The target is a CHRD domain-containing protein from Oceanobacillus, possibly a single domain of it.

Target sequence: MYNDHFFMTQLTGSKEVPPVHTNADGLALFHFDTRKNMIRFRLDVNDIGPITQANIHLGNRNIVGPIVAIIFEPEYSQTISGKKVIEGVIRERDLVGPLSGKSLSELIREMKVGKAFVNIQTSRYPKGEVRGKISQN

Starting nanobody, numbered sequentially along the chain: QVQLQESGGGLVQPGGSLRLSCAASGDTSRIVLMGWYRQSPGKQRELVATIMANGKTSHVYSVKGRFTISRENAKNAWYLQMNSLKPEDTGVYYCHAMLGFDYYSWGQGTQVTVSS

Predicted complex (target, then binder):
């Protein structure tokens, strides 16, 4: 099906562990391009504090587990906050933690079963300001 | 290809209501995300609300409790109900459809003006 390779999540503070009260929100989109063997992504964030890192974690609704991909880190003197669109790709060599050395299909499998989460860390919320469970569309 | 046409904009007093409509034509079964964006004078186009193909909705904080996105599959349409309108809601509202990661369709825009 067309959407078998398309994944997304809404990002809110209420999904953090523990929940965070924030006006920030966002949308994370992922597409597994099997021909090029890469995952394309887009983060569309609003009212976010100064971002320190955005990651994909394995976990569940109650546990922030290990990082498996770092999808954004601002450069040293950059401040990324407020309204922003962030785009990039994840290749097999970009996988870390328990997925280091594994195929992108392994990450896609974790997304399909609801074990993969996006977490955006900020200066005010170093453990995360907004979070969402990645699900197949 | 998907073509989008907005309607329902206009001039309204603060506290009033408007309902924006977006009619889609073409292969609407491939739409993965539908939404509304707005562009206020002198500002960048910003997200207002989205509804996913699976039915989940999201609204930016500034419109939560006042605006509601909805869809009507039988008519290939989605809507933005805008209540308790404020002068800062003034702008051009665009409906938006995402058919894939790189493919977006935009409406032409409809003006919403909130002033006394």
């Amino acid at each position: 099906m067309y959407n078998d390779h398309f994944f997304m999540t809404q990002l809110t503070g209420s999904k953090e562990v523990p929940p965070v009260h924030t006006n920030a929100d966002g949308l994370a989109l992922f597409h597994f391009d099997t021909r090029k063997n890469m995952i394309r992504f887009r983060l569309d964030v609003n009212d976010i504090g100064p971002i320190t890192q955005a990651n994909i974690h394995l976990g569940n609704r109650n546990i922030v587990g290990p990082i498996v991909a770092i999808i954004f880190e601002p450069e040293y003197s950059q401040t990324i906050s407020g309204k922003k669109v962030i785009e990039g790709v994840i290749r097999e060599r970009d996988l870390v933690g328990p997925l280091s050395g594994k195929s992108l299909s392994e990450l896609i499998r974790e997304m399909k079963v609801g074990k993969a989460f996006v977490n955006i860390q900020t200066s005010r919320y170093p453990k995360g300001e907004v979070r969402g469970k990645i699900s197949q569309n | 290809q998907v073509q989008l046409q907005e309607s329902g904009g206009g001039l309204v007093q603060p506290g009033g209501s408007l309902r924006l409509s977006c009619a889609a034509s073409g292969d609407t079964s491939r739409i993965v995300l539908m939404g509304w964006y707005r562009q206020s004078p002198g500002k960048q186009r910003e997200l207002v609300a989205t509804i996913m193909a699976n039915g989940k909705t999201s609204h930016v904080y500034s419109v939560k409790g006042r605006f509601t996105i909805s869809r009507e599959n039988a008519k290939n349409a989605w809507y933005l109900q805008m209540n308790s309108l404020k002068p800062e809601d003034t702008g051009v509202y665009y409906c938006h459809a995402m058919l894939g990661f790189d493919y977006y369709s935009w409406g032409q825009g409809t003006q919403v003006t909130v002033s006394s």

Every structure and binding outcome here is predicted, and none has been measured.

S58E with D102T is expected to weaken binding relative to the starting design, which remains the template. In that design, S58 in CDR2 rests against target Q10, and D102 in CDR3 forms a salt bridge with target R40. The mutant cannot be placed reliably on the target. Losing the charge pair is a plausible cause, though S58E may contribute.

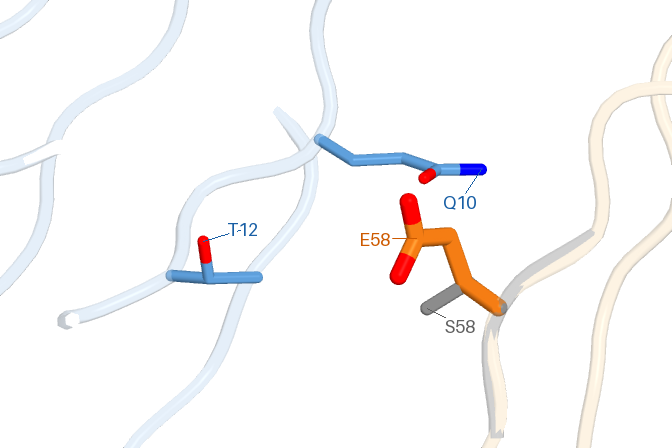
S58E near target Q10 and T12, overlaid on the template's pose, with the old side chain gray, the new one orange and target residues blue. Dashes in these pictures mark polar contacts in a single prediction; the description keeps to bonds found in a majority of the models.

G100S in the binder is expected to raise affinity for the target. The CDR3 glycine grazes target Y2 and F6, and serine grazes only F6, so contacts do not explain the gain. Serine may steady the loop by restricting its backbone. This mutant becomes the template.

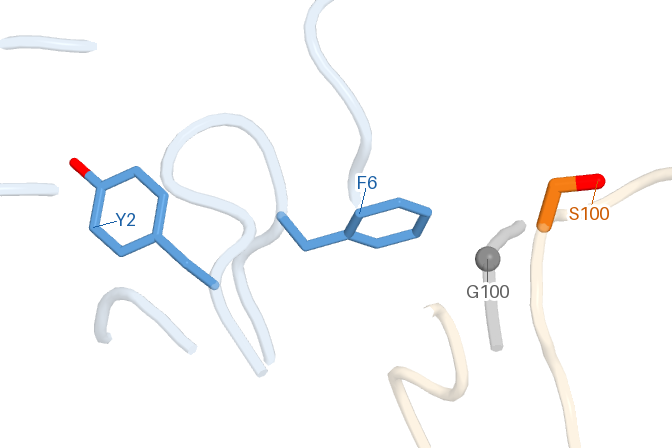
G100S with target Y2 and F6.

Summary for S29D: a predicted setback. S29 in CDR1 brushes target M1, whereas aspartate finds no lasting partner. Binder L33 gains packing against target M8, yet the mutant fares worse for no evident reason and is dropped.

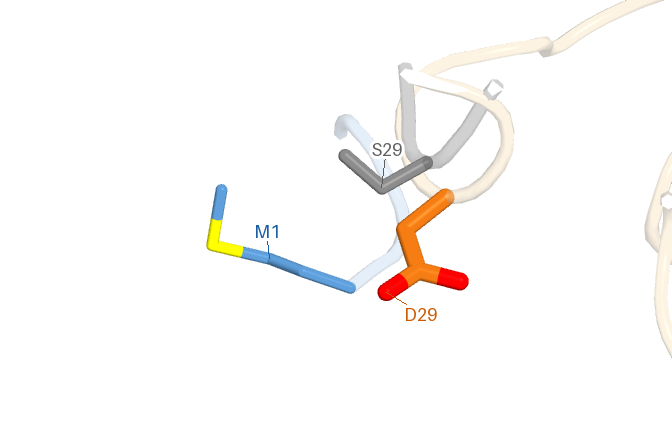
S29D with target M1.

D102N with Y104F is expected to weaken binding sharply, and the template stands. In CDR3, asparagine removes the charge that pairs with target R40, while phenylalanine removes the hydroxyl from a tyrosine that only skims target R42. No dependable complex emerges. As with D102T, the lost charge is a suspect, but it is not tested alone.

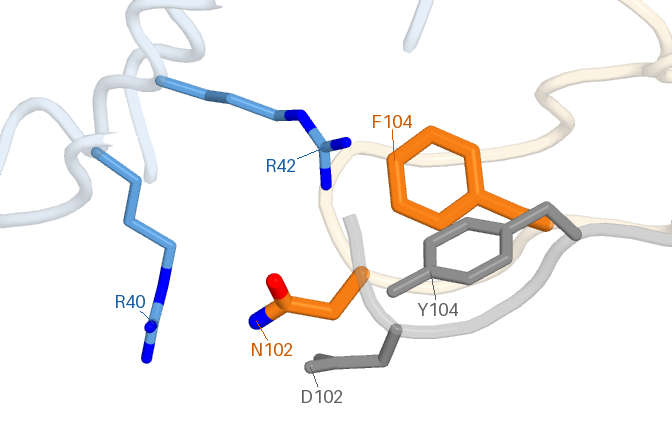
Y104F and D102N with target R40 and R42.

Together, T50N, H59Q and F101Y in the binder are expected to lower affinity greatly, and are discarded. In the template's CDR2, T50 lightly touches target L27 and H59 makes a backbone hydrogen bond to target Q10. F101 in CDR3 nestles among target F6, L29, F30, H31, R40 and F41. The mutant's placement is uncertain. An added hydroxyl may suit that partly hydrophobic patch poorly, although either CDR2 substitution could also be responsible.

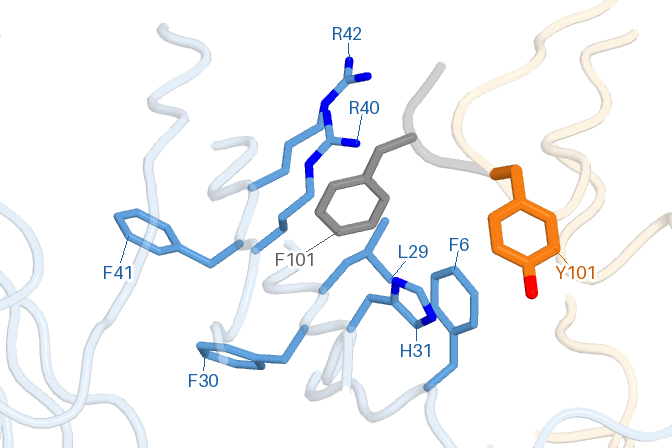
F101Y overlaid on the template's pose, with target F6, L29, F30, H31, R40, F41 and R42.

Summary for T28G, A53S and Y104K: a predicted loss, so the template stays. Position 28 in CDR1 has no stable contact either way. A53 in CDR2 hydrogen-bonds through its backbone to target N137, and serine also bonds to that residue. K104 forms a salt bridge with target E87 but brings a positive charge close to target R42, and that repulsion may outweigh the new pairing.

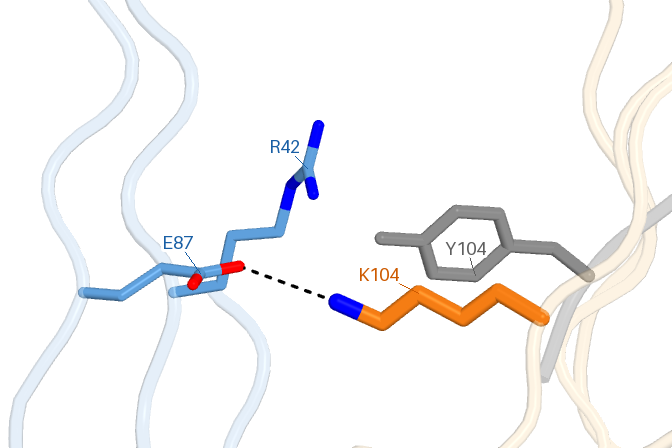
Y104K with target R42 and E87.

R30L with F101D is expected to weaken binding severely, and neither is kept. R30 in CDR1 only brushes target M1, whereas F101 is extensively packed. The mutant has no trustworthy binding position. The likelier cause is replacing a large hydrophobic ring with a small charged group beside target F6 and L29.

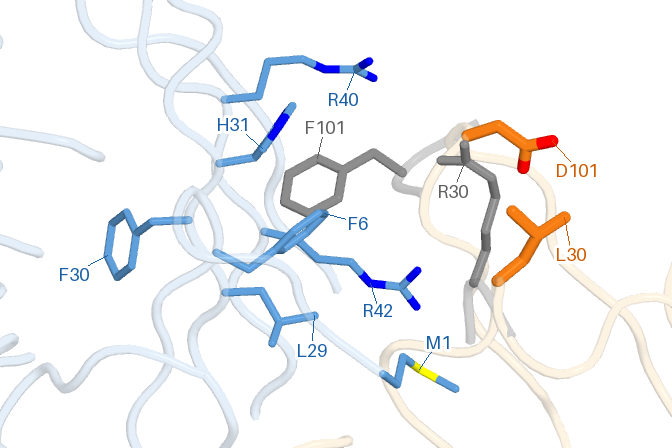
F101D and R30L overlaid on the template's pose, with target M1, F6, L29, F30, H31, R40 and R42.

V32L with Y104W in the binder is expected to raise affinity. In CDR1, leucine keeps valine's packing against target N3 and F6 and its backbone hydrogen bond to target N137, while also reaching target Y2. Tryptophan lies against target R42, which tyrosine only skimmed, as suits a broad ring beside arginine. Elsewhere, binder Y37 gains a hydrogen bond to target D44, and binder S100 settles against target Y2. Either substitution could drive the gain, and both enter the template.

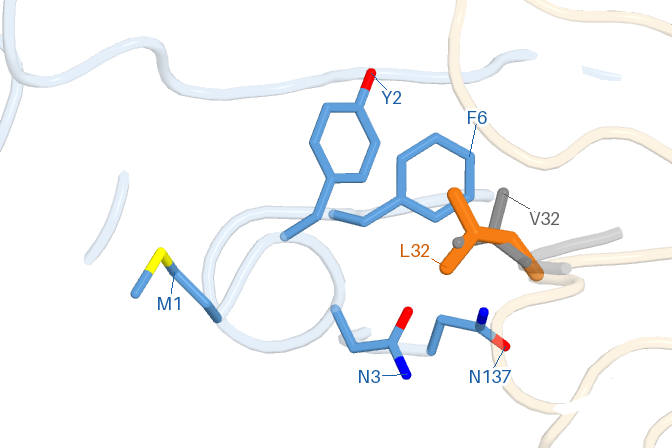
V32L with target M1, Y2, N3, F6 and N137.

Summary for S100V: a large predicted setback. The template's serine sits against target Y2, but with valine no reliable complex is found. Since serine outperforms both glycine and valine, this CDR3 position may need a small polar side chain and lack room for a branched one. Serine stays.

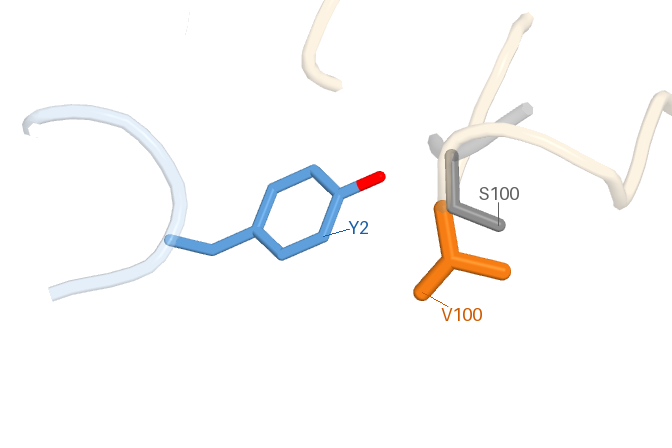
S100V with target Y2.

L32I with S58E is expected to weaken binding, and is set aside. Isoleucine retains contact with target F6 but loses leucine's packing on target Y2 and N3 and its backbone bond to target N137. Binder S100 also loses target Y2. E58 rests against target Q10 just as serine does, so the contacts point toward position 32, where leucine's shape seems to fit better than its isomer's.

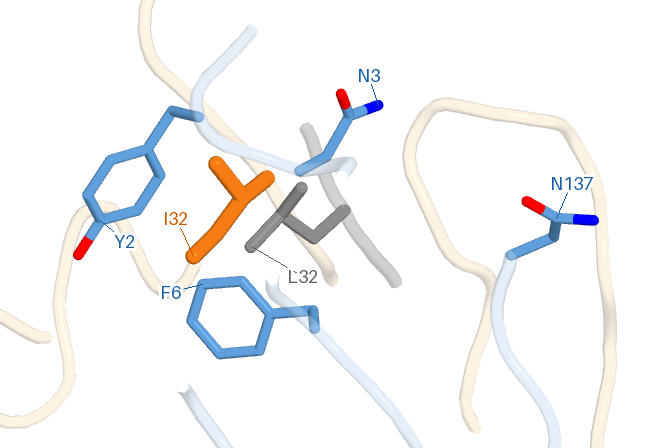
L32I with target Y2, N3, F6 and N137.

The combination of R30S, S58A and W104E in the binder is expected to raise affinity. Position 30 has no lasting contact before or after, and A58 preserves the packing against target Q10. Glutamate replaces tryptophan's packing on target R42 with a salt bridge. That complementary charge is an appealing explanation, though its effect is not isolated. All three join the template.

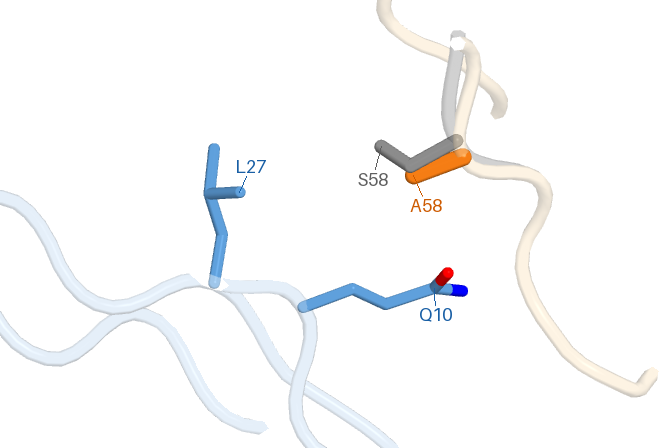
S58A with target Q10 and L27.

Summary for L32I and M98W: a major predicted loss, leaving the template unchanged. L32 is again replaced, this time along with the CDR3 methionine that lies against target F6 and L29. The mutant cannot be positioned with confidence. The earlier L32I mutant still formed a defined complex, which suggests that rigid, bulky tryptophan crowds a space that flexible methionine fits.

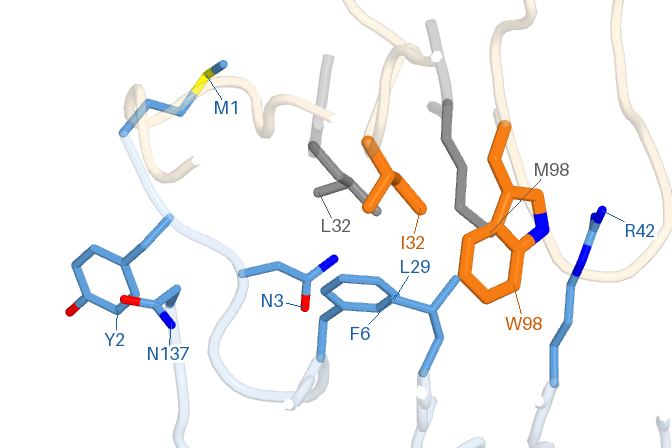
L32I and M98W with target M1, Y2, N3, F6, L29, R42 and N137.

A53P, N54S and L99R together are expected to leave binding about as it is. Proline, which has no backbone NH, loses alanine's hydrogen bond to target N137, and S54 gives up asparagine's packing on the same residue. Binder M52 now meets target N137, perhaps compensating. Position 99 in CDR3 has no steady partner as either leucine or arginine. The template is retained.

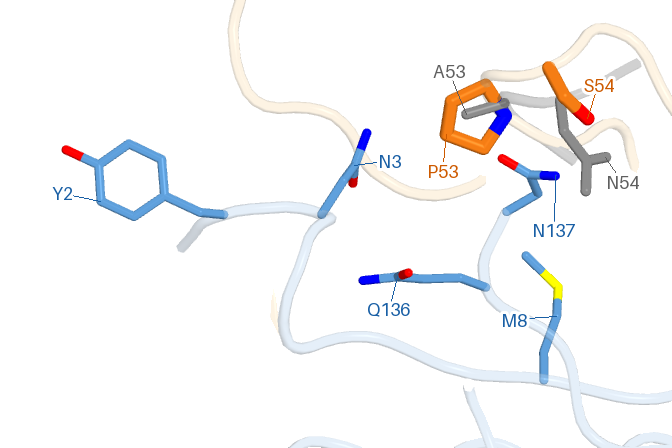
A53P and N54S with target Y2, N3, M8, Q136 and N137.

H59L with E104D in the binder is expected to lower affinity markedly, and is not adopted. L59 makes a backbone hydrogen bond to target Q10, which histidine only grazes in this template, and D104 keeps the salt bridge to target R42. These contacts do not account for the drop, but they caution that preserving a charge pair is no guarantee.

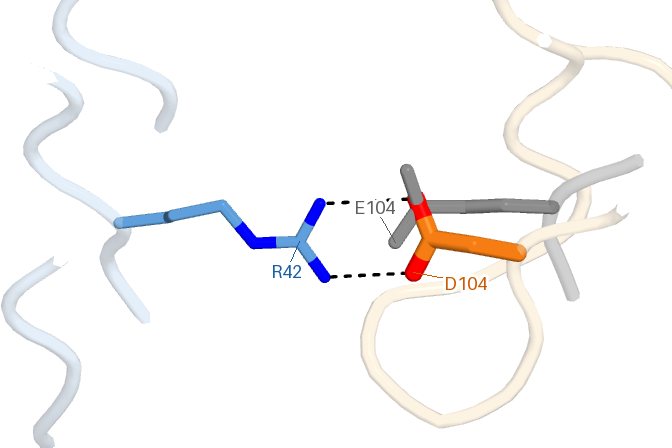
E104D with target R42.

Summary for A53P, K56L and E104Q: a predicted setback, and the template holds. Proline again loses the bond to target N137 while binder M52 gains contact there. Position 56 in CDR2 just brushes target S135 as either lysine or leucine. Glutamine trades the salt bridge with target R42 for a glancing touch. Because A53P appeared earlier in a neutral mutant, the lost charge is the likelier cause.

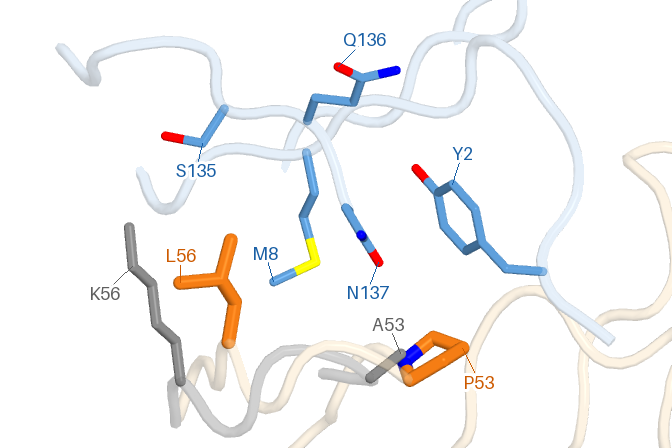
A53P and K56L with target Y2, M8, S135, Q136 and N137.

The best design overall carries R30S, V32L, S58A, G100S and Y104E. It is predicted to bind far better than the starting nanobody, through a confidently modelled interface.

Final sequence: QVQLQESGGGLVQPGGSLRLSCAASGDTSSILLMGWYRQSPGKQRELVATIMANGKTAHVYSVKGRFTISRENAKNAWYLQMNSLKPEDTGVYYCHAMLSFDYESWGQGTQVTVSS

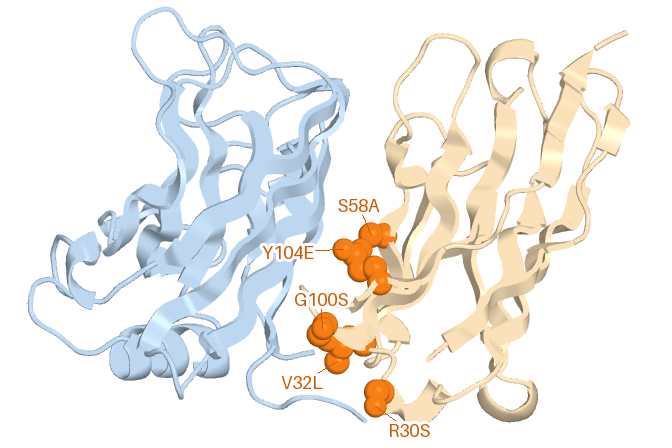
The final complex, with the target pale blue, the binder pale orange and side chains that differ from the start as orange spheres.

The predictions favor a binder that covers the hydrophobic strand residues F6, M8 and L29 of the target. Phenylalanine at binder position 101 and methionine at 98 share target F6 and L29, while binder L33 and M52 cover target M8. Leucine at 32 reaches target Y2, N3 and F6, and the backbones of binder L32 and A53 bond to target N137. Further along, binder T50 meets target L27, a small residue at 58 meets target Q10, and framework V60 and Y61 engage target D25, with Y61 also against target N23.

Beside the hydrophobic patch, the predictions favor acidic partners for the target's arginines: aspartate at binder position 102 for R40, and glutamate at 104 for R42. Position 100 does best as serine, and the single substitutions S100V and S29D are both disfavored. With less certainty, because they come from combined substitutions, the models also argue against isoleucine at 32, tryptophan at 98, tyrosine or aspartate at 101, removing the charge at 102, and lysine, glutamine or even aspartate at 104.